# Side-chain swaps in a minibinder against a winged helix-turn-helix protein

The target was a winged helix-turn-helix domain-containing protein from Candidatus Borkfalkia. Its site was a mostly helical, hydrophobic surface with charged residues along one edge.

Target sequence: MNECMEAKREIAEKFMPCAKAIAALGNEARMRIVLALLHAPERGLRVGAVAERVHMSRSSATHHLAILKEAGLVSVLKEGTKNFYYMDADPELWGRLAALFSEISETVLRADEEGYPFGTCAAAEKEQKV

Starting minibinder, 78 residues: SEEEDEEDIKEIVELLIELLDLAEKIAEKNPKSELLYEIAKAIIIASIIRIITVPRGGGGLEEIKEEAKRLVEFFKSL

Predicted structure:
Amino acid sequence: MNECMEAKREIAEKFMPCAKAIAALGNEARMRIVLALLHAPERGLRVGAVAERVHMSRSSATHHLAILKEAGLVSVLKEGTKNFYYMDADPELWGRLAALFSEISETVLRADEEGYPFGTCAAAEKEQKV
Amino acid sequence: SEEEDEEDIKEIVELLIELLDLAEKIAEKNPKSELLYEIAKAIIIASIIRIITVPRGGGGLEEIKEEAKRLVEFFKSL
Repeated sequence: MNECMEAKREIAEKFMPCAKAIAALGNEARMRIVLALLHAPERGLRVGAVAERVHMSRSSATHHLAILKEAGLVSVLKEGTKNFYYMDADPELWGRLAALFSEISETVLRADEEGYPFGTCAAAEKEQKV
Repeated sequence: SEEEDEEDIKEIVELLIELLDLAEKIAEKNPKSELLYEIAKAIIIASIIRIITVPRGGGGLEEIKEEAKRLVEFFKSL
């Protein structure tokens, strides 16, 4: 029981620093924008190119790119009057995201091997006391 | 190689877009499939993280691609 509860606590603690990035990625339109940027020239895409690839208006693309930028997922390279948006590969942010998802996966796998449904720590222990 | 990695990323991106489209259509047809749509979105987030963080040249991108193919097949069968 204590290991199960501790694992859930550790996941919650790793989640908090990632919450803004996950919220930004948890939107269908922004997922499509990020996917377009993953398959983009290294310098990135201008708003018009993003809008075209994702099939949205330029104003909508601008709005979503601002949210992604505020979350630290996207950055802007300015060349004169041109703004190129690209995936910010900041290893600290993406490393935290990767660590969170890895911890969730490991915890679920360990719980399955030990016979505890994830999220039911107390219920599983009750049945074993018979 | 770098050229193989770029092609793998392109293929993965195309598969993930297809998965998102499939999940959206399923959720529109059957409101009880809303959970599947949320699960598909979570998987896409995880895949984006993996594309960015896996080492190049180690087979990590190919593994992501094969997983994406199987997920698309699964959603097509629904």

At the start, binder helix 1 lay along target L35 and H39 and reached the charged pair E28 and R32. Binder helix 2 placed a series of isoleucines against target L25, M31, V34, L35, L38, W94, L97, A98 and F101. All structures and effects on binding described here were computed, and none was measured. Each step applied one or more swaps to the best binder so far, called the template, and was compared with it.

1. I49L ranked worse than the starting design. Binder I49, in helix 2, had nestled among target W94, L97, A98 and F101, whereas the leucine variant could not be placed reliably. Because the two side chains are alike in size and hydrophobicity, the result suggested that the branching of isoleucine mattered here. The starting design remained the template.

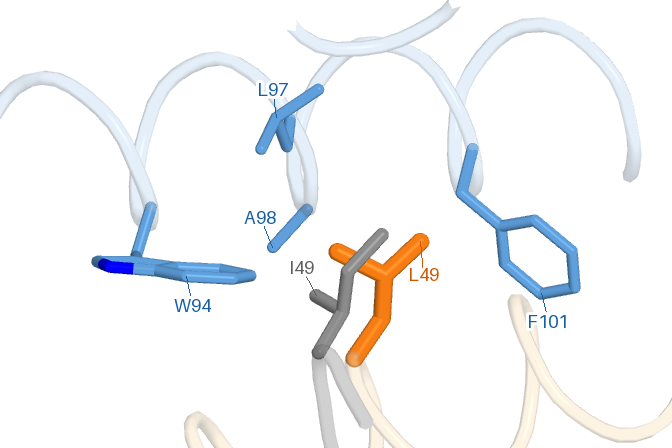
Binder swap I49L beside target W94, L97, A98 and F101, with the old side chain gray, the new one orange and target residues blue. Here and below, any dashes link polar atoms that lie close in one sampled model; a bond that most other predictions lack is treated as absent in the text.

2. I52M raised predicted affinity and was carried forward. In helix 2, isoleucine had touched target L38 and W94. Methionine kept W94, gave up L38 and reached M87 in a target strand and A89 in a loop. Its longer, flexible chain probably covered hydrophobic surface beyond the reach of isoleucine.

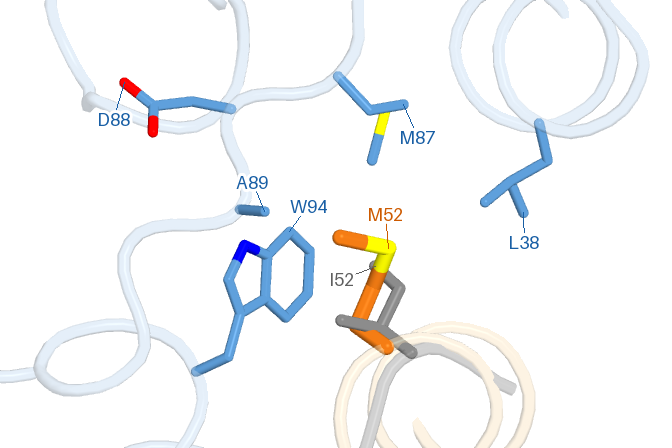
Binder swap I52M with target L38, M87, D88, A89 and W94.

3. N30D and I45M together ranked better, and both entered the template. Binder position 30, in a loop, had no persistent target contact with either side chain. In helix 2, I45 had rested on target L25 and M31, and methionine added I22, although binder Y37 lost a hydrogen bond to target E28. The added reach was a plausible source of the gain, but the two swaps were not tested separately.

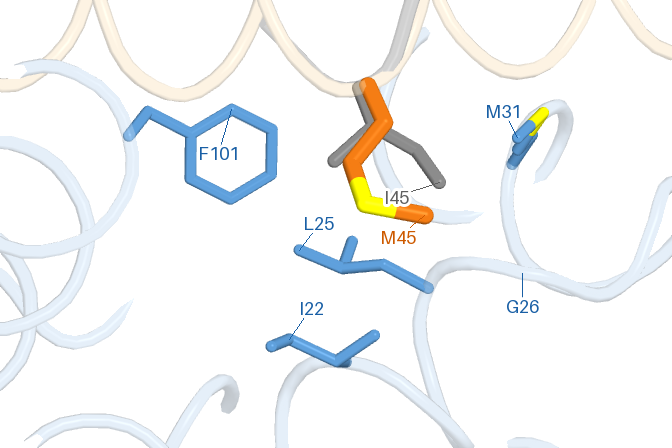
Binder swap I45M with target I22, L25, G26, M31 and F101.

4. With I44R, predicted affinity was far lower, and the swap was dropped. Binder I44, in helix 2, had lain against target M31, and the arginine variant had no dependable binding pose. A long, charged side chain was probably hard to accommodate at this nonpolar contact.

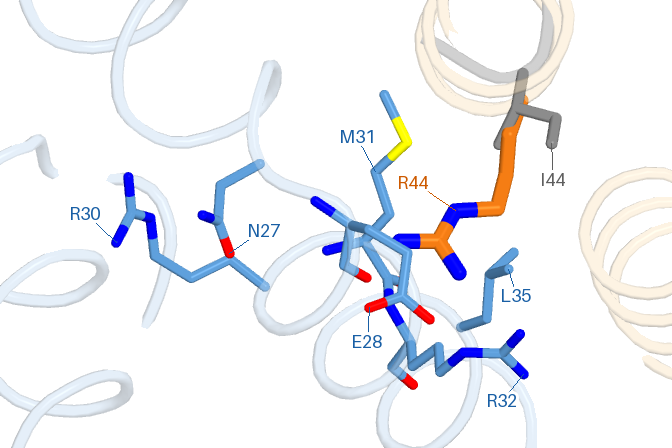
Binder swap I44R, laid onto the template's pose, near target E28, R30, M31, R32 and L35.

5. I49E ranked far worse, so isoleucine stayed. The variant could not be positioned with confidence. In the template's arrangement, glutamate would have brought a negative charge among target W94, L97, A98 and F101, where it would probably shed water without finding a compensating charge.

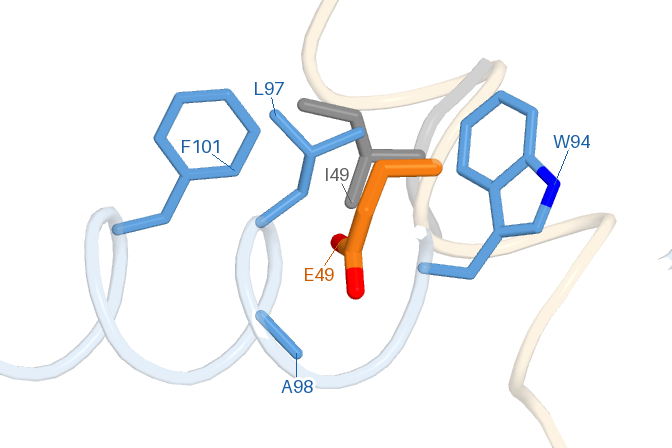
Binder swap I49E with target W94, L97, A98 and F101.

6. L20H gave much lower predicted affinity and was not kept. Binder L20, in helix 1, had leaned on target E28 and R32, while the histidine variant yielded no trustworthy pose. Glutamate and arginine have nonpolar stems beneath their charged tips, and leucine may have fitted these better than a polar ring could.

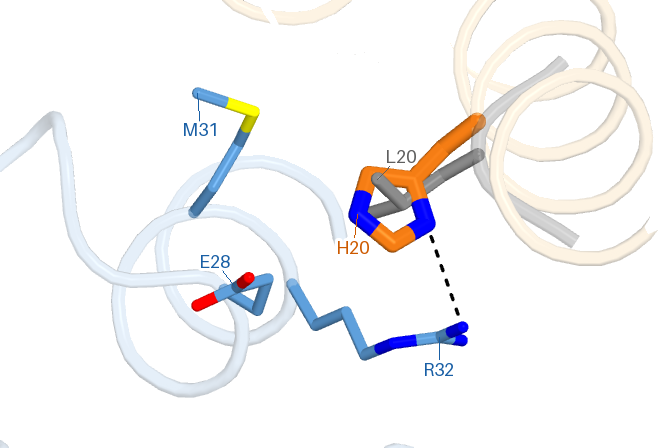
Binder swap L20H with target E28, M31 and R32.

7. The pair L20M and I48R ranked far worse, leaving the template unchanged. Binder L20 had contacted target E28 and R32, and binder I48, in helix 2, had sat among target V34, L35, L38 and W94. No reliable pose emerged for the variant. Arginine in that hydrophobic cluster was the likelier cause, though the share due to methionine was unknown.

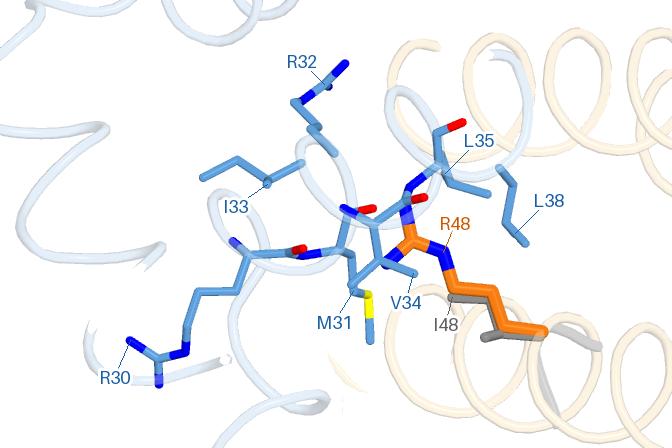
Binder swap I48R, laid onto the template's pose, near target M31, V34, L35 and L38.

8. L20G lowered predicted affinity sharply and was discarded. Where leucine had packed against target E28 and R32, glycine only grazed R32. Elsewhere, binder E14 gained packing and a hydrogen bond with target H39, and binder I44 reached target L35, but these did not make up the loss. Removing the side chain probably left a gap, and glycine may also have destabilized helix 1.

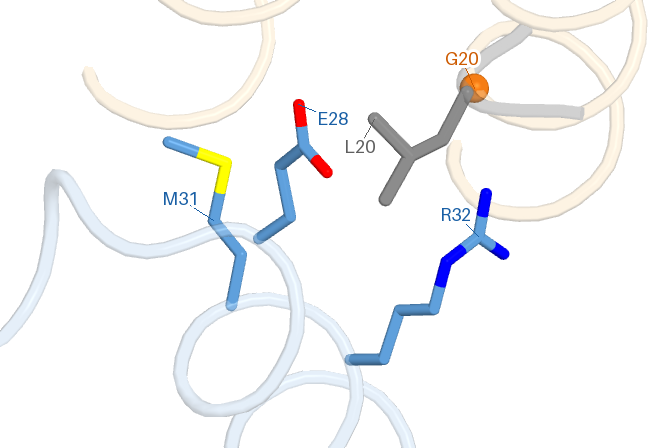
Binder swap L20G with target E28, M31 and R32.

9. L16Y ranked worse, and the template kept leucine. Both side chains at this helix 1 position touched target L35, while binder L20 gained contact with target M31 and lost it with E28. The bulkier ring may have shifted the neighboring packing without finding a new partner of its own.

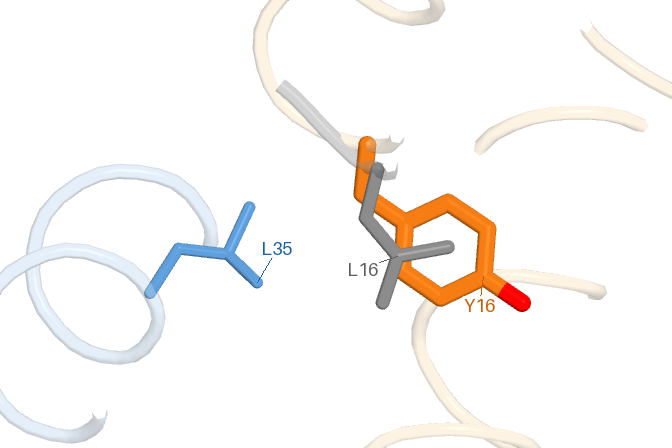
Binder swap L16Y with target L35.

10. For I48D, predicted affinity was far lower, so I48 was retained. The isoleucine had been surrounded by target V34, L35, L38 and W94, and the variant's placement was uncertain. Aspartate is short, charged and unfavorable in mid-helix, any of which could have hurt. This single swap showed that a change at binder position 48 was enough for a large predicted loss.

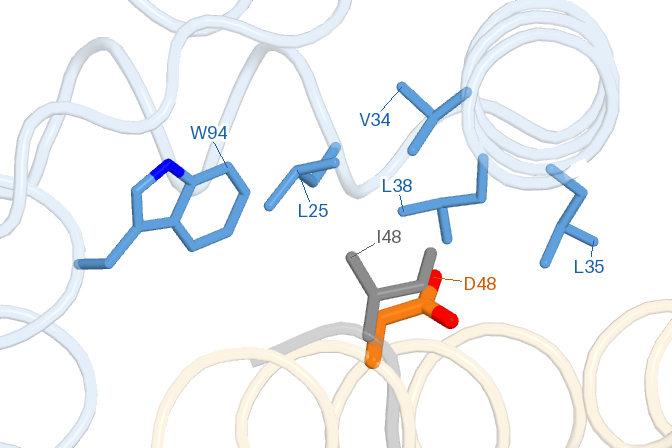
Binder swap I48D, laid onto the template's pose, near target L25, V34, L35, L38 and W94.

11. L20Y combined with I49L ranked far worse, and neither was adopted. The swaps altered the binder residues facing target E28 and R32 and the patch around target W94 and F101, and no credible pose resulted. I49L had already ranked worse alone on an earlier template. A large ring at binder position 20 may have added to that cost, but its effect was not isolated.

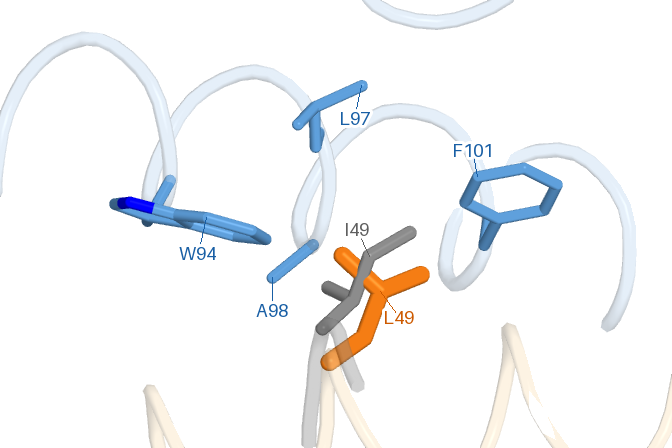
Binder swap I49L with target W94, L97, A98 and F101.

12. E14Q with L20E gave far lower predicted affinity, and the template stood. Binder E14, in helix 1, had no lasting target contact in the template, whereas L20 lay on target E28 and R32. The variant could not be placed reliably. Glutamate at position 20 could in principle pair with target R32, but repulsion from E28 and poorer nonpolar packing may have dominated. A contribution from E14Q could not be excluded.

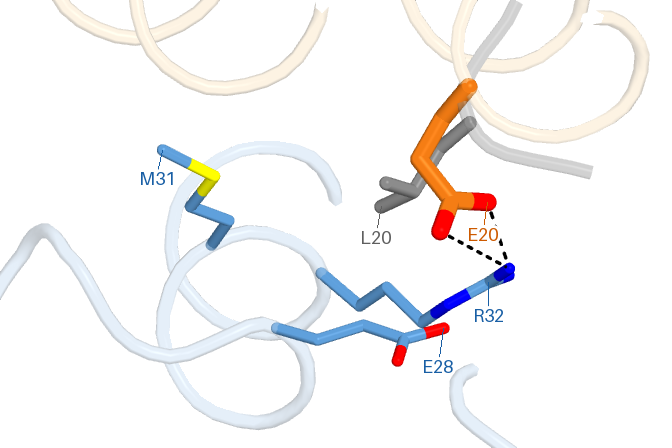
Binder swap L20E with target E28, M31 and R32.

13. I9F and M45F together ranked far worse and were set aside. In helix 1, F9 packed against target L38, which I9 had only brushed. Binder F45 kept target I22 and L25 and added G26 and F101, but lost M31. Binder E14 and Y37 gained hydrogen bonds to target H39 and E28, respectively, while binder K10 came off target H39 and binder I51 off target L38. The rigid rings may have changed how the binder sat, though neither could be blamed individually.

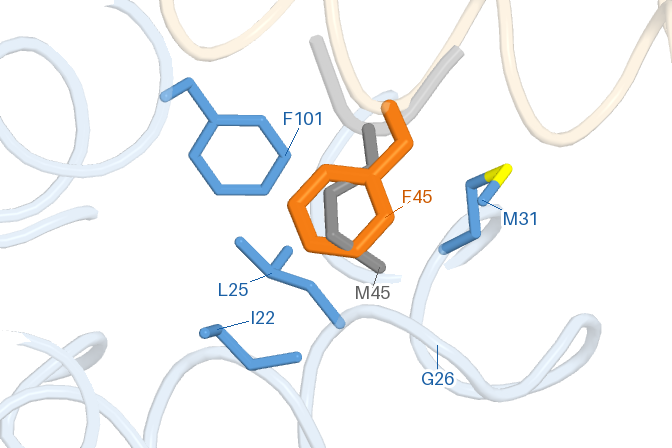
Binder swap M45F with target I22, L25, G26, M31 and F101.

14. After I17L and I44T, predicted affinity was lower, and both were dropped. Binder position 17, in helix 1, still touched target L35, and position 44 still touched target M31. Binder E14 and Y37 again gained hydrogen bonds to target H39 and E28, while binder L20 lost target E28. The contacts did not clearly explain the result, although threonine's hydroxyl may have suited target M31 poorly.

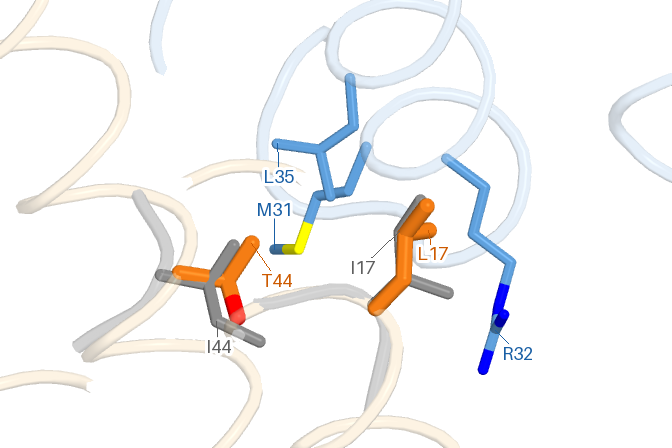
Binder swaps I17L and I44T with target M31, R32 and L35.

15. M45L ranked far worse, so methionine stayed. Binder M45 had spanned target I22, L25 and M31, but leucine held only L25. This swap isolated position 45 and suggested that hydrophobicity alone was insufficient there. A long, unbranched chain seemed able to bridge target I22 and M31, which isoleucine, phenylalanine and leucine had not done.

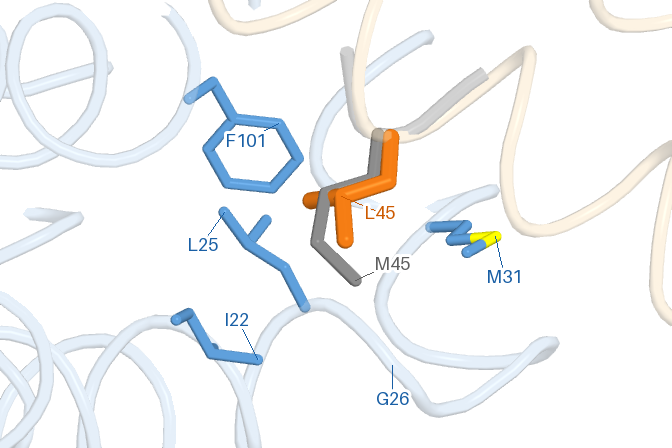
Binder swap M45L with target I22, L25, G26, M31 and F101.

16. I48E left predicted affinity much lower and was rejected. Isoleucine's packing among target V34, L35, L38 and W94 gave way to an uncertain pose. Glutamate is longer than aspartate and better suited to helices, so the shared loss pointed to charge in a hydrophobic cluster as the likely problem.

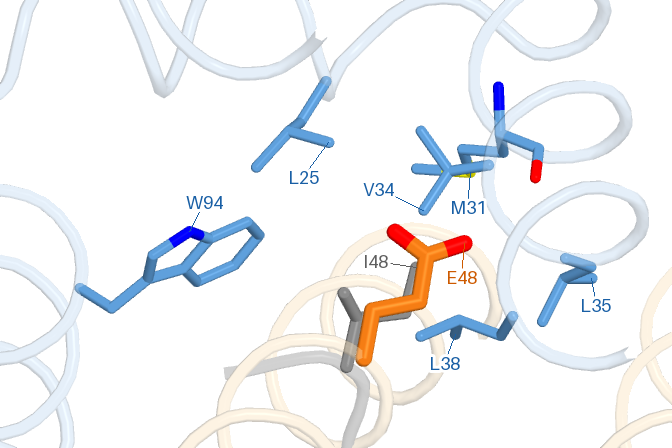
Binder swap I48E with target L25, M31, V34, L35, L38 and W94.

17. I51L ranked worse and was not carried forward. In helix 2, isoleucine had packed against target L38, which leucine scarcely reached. Binder E14 gained packing and a hydrogen bond with target H39, again without a net benefit. Moving the side chain's branch point probably loosened the fit against target L38.

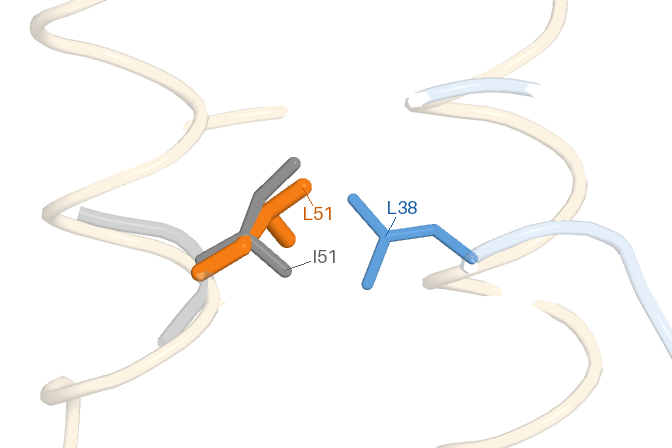
Binder swap I51L with target L38.

18. With E24R, predicted affinity was higher, and the variant became the template. Binder E24, in helix 1, had formed a salt bridge with target R32 but lay near the like charge of target E28. Arginine formed a salt bridge with E28 instead, and binder Y37 gained packing and a hydrogen bond with the same residue. Turning repulsion into attraction probably helped, especially as binder D21 remained available to pair with target R32.

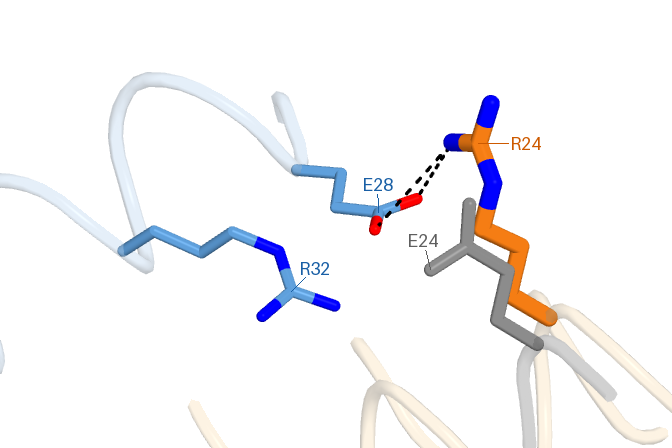
Binder swap E24R with target E28 and R32.

19. I44V together with L71I ranked better, and both were kept. Binder V44 preserved the contact with target M31, and position 71, in helix 3, had no persistent target contact before or after. Binder A46 lost its contact with target F101, as did binder I48 with target L38. The contacts did not explain the gain, and neither swap could be credited alone.

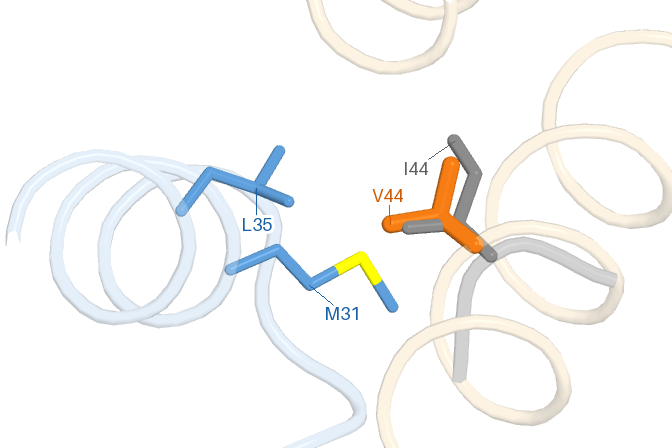
Binder swap I44V with target M31 and L35.

The design from step 19 was the best overall. It carried E24R, N30D, I44V, I45M, I52M and L71I, ranked far better than the start and had a confidently predicted interface.

Final sequence: SEEEDEEDIKEIVELLIELLDLARKIAEKDPKSELLYEIAKAIVMASIIRIMTVPRGGGGLEEIKEEAKRIVEFFKSL

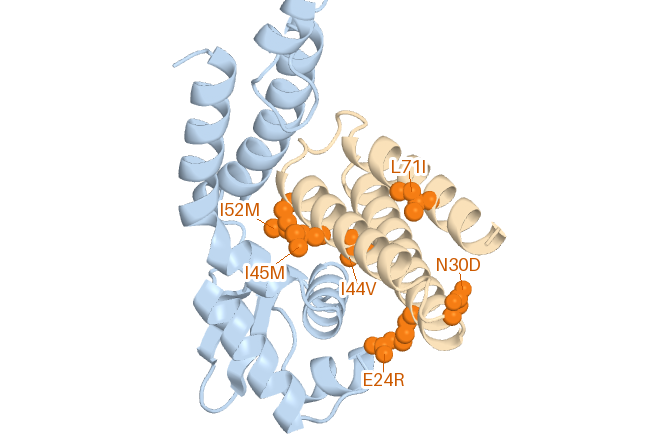
The final complex, with the target pale blue, the binder pale orange and side chains that differ from the start shown as orange spheres.

The predictions favored a binder whose helix 2 supplied closely fitted hydrophobic side chains. Isoleucine was preferred at position 48 against target V34, L35 and W94, at 49 against target W94, L97, A98 and F101, and at 51 against target L38. Methionine suited positions where reach appeared useful: 45, spanning target I22, L25 and M31, and 52, extending to target M87, A89 and W94. The better designs had a compact nonpolar residue, valine or isoleucine, at position 44 against target M31.

On helix 1, the favored binder kept V13, L16 and I17 against target L35, and L20 against target E28, M31 and R32. Each charge at that edge had a partner, binder D21 for target R32 and binder R24 for target E28, although R24 also lay near the like charge of R32. Binder Y37, from helix 2, added a hydrogen bond to target E28.

The predictions disfavored the charged residues tried at binder positions 44, 48 and 49, glycine or histidine at 20, tyrosine at 16, and even the conservative choice of leucine at 45, 49 or 51. Added hydrogen bonds at the edge of the site did not rescue variants in which this hydrophobic packing had been disturbed.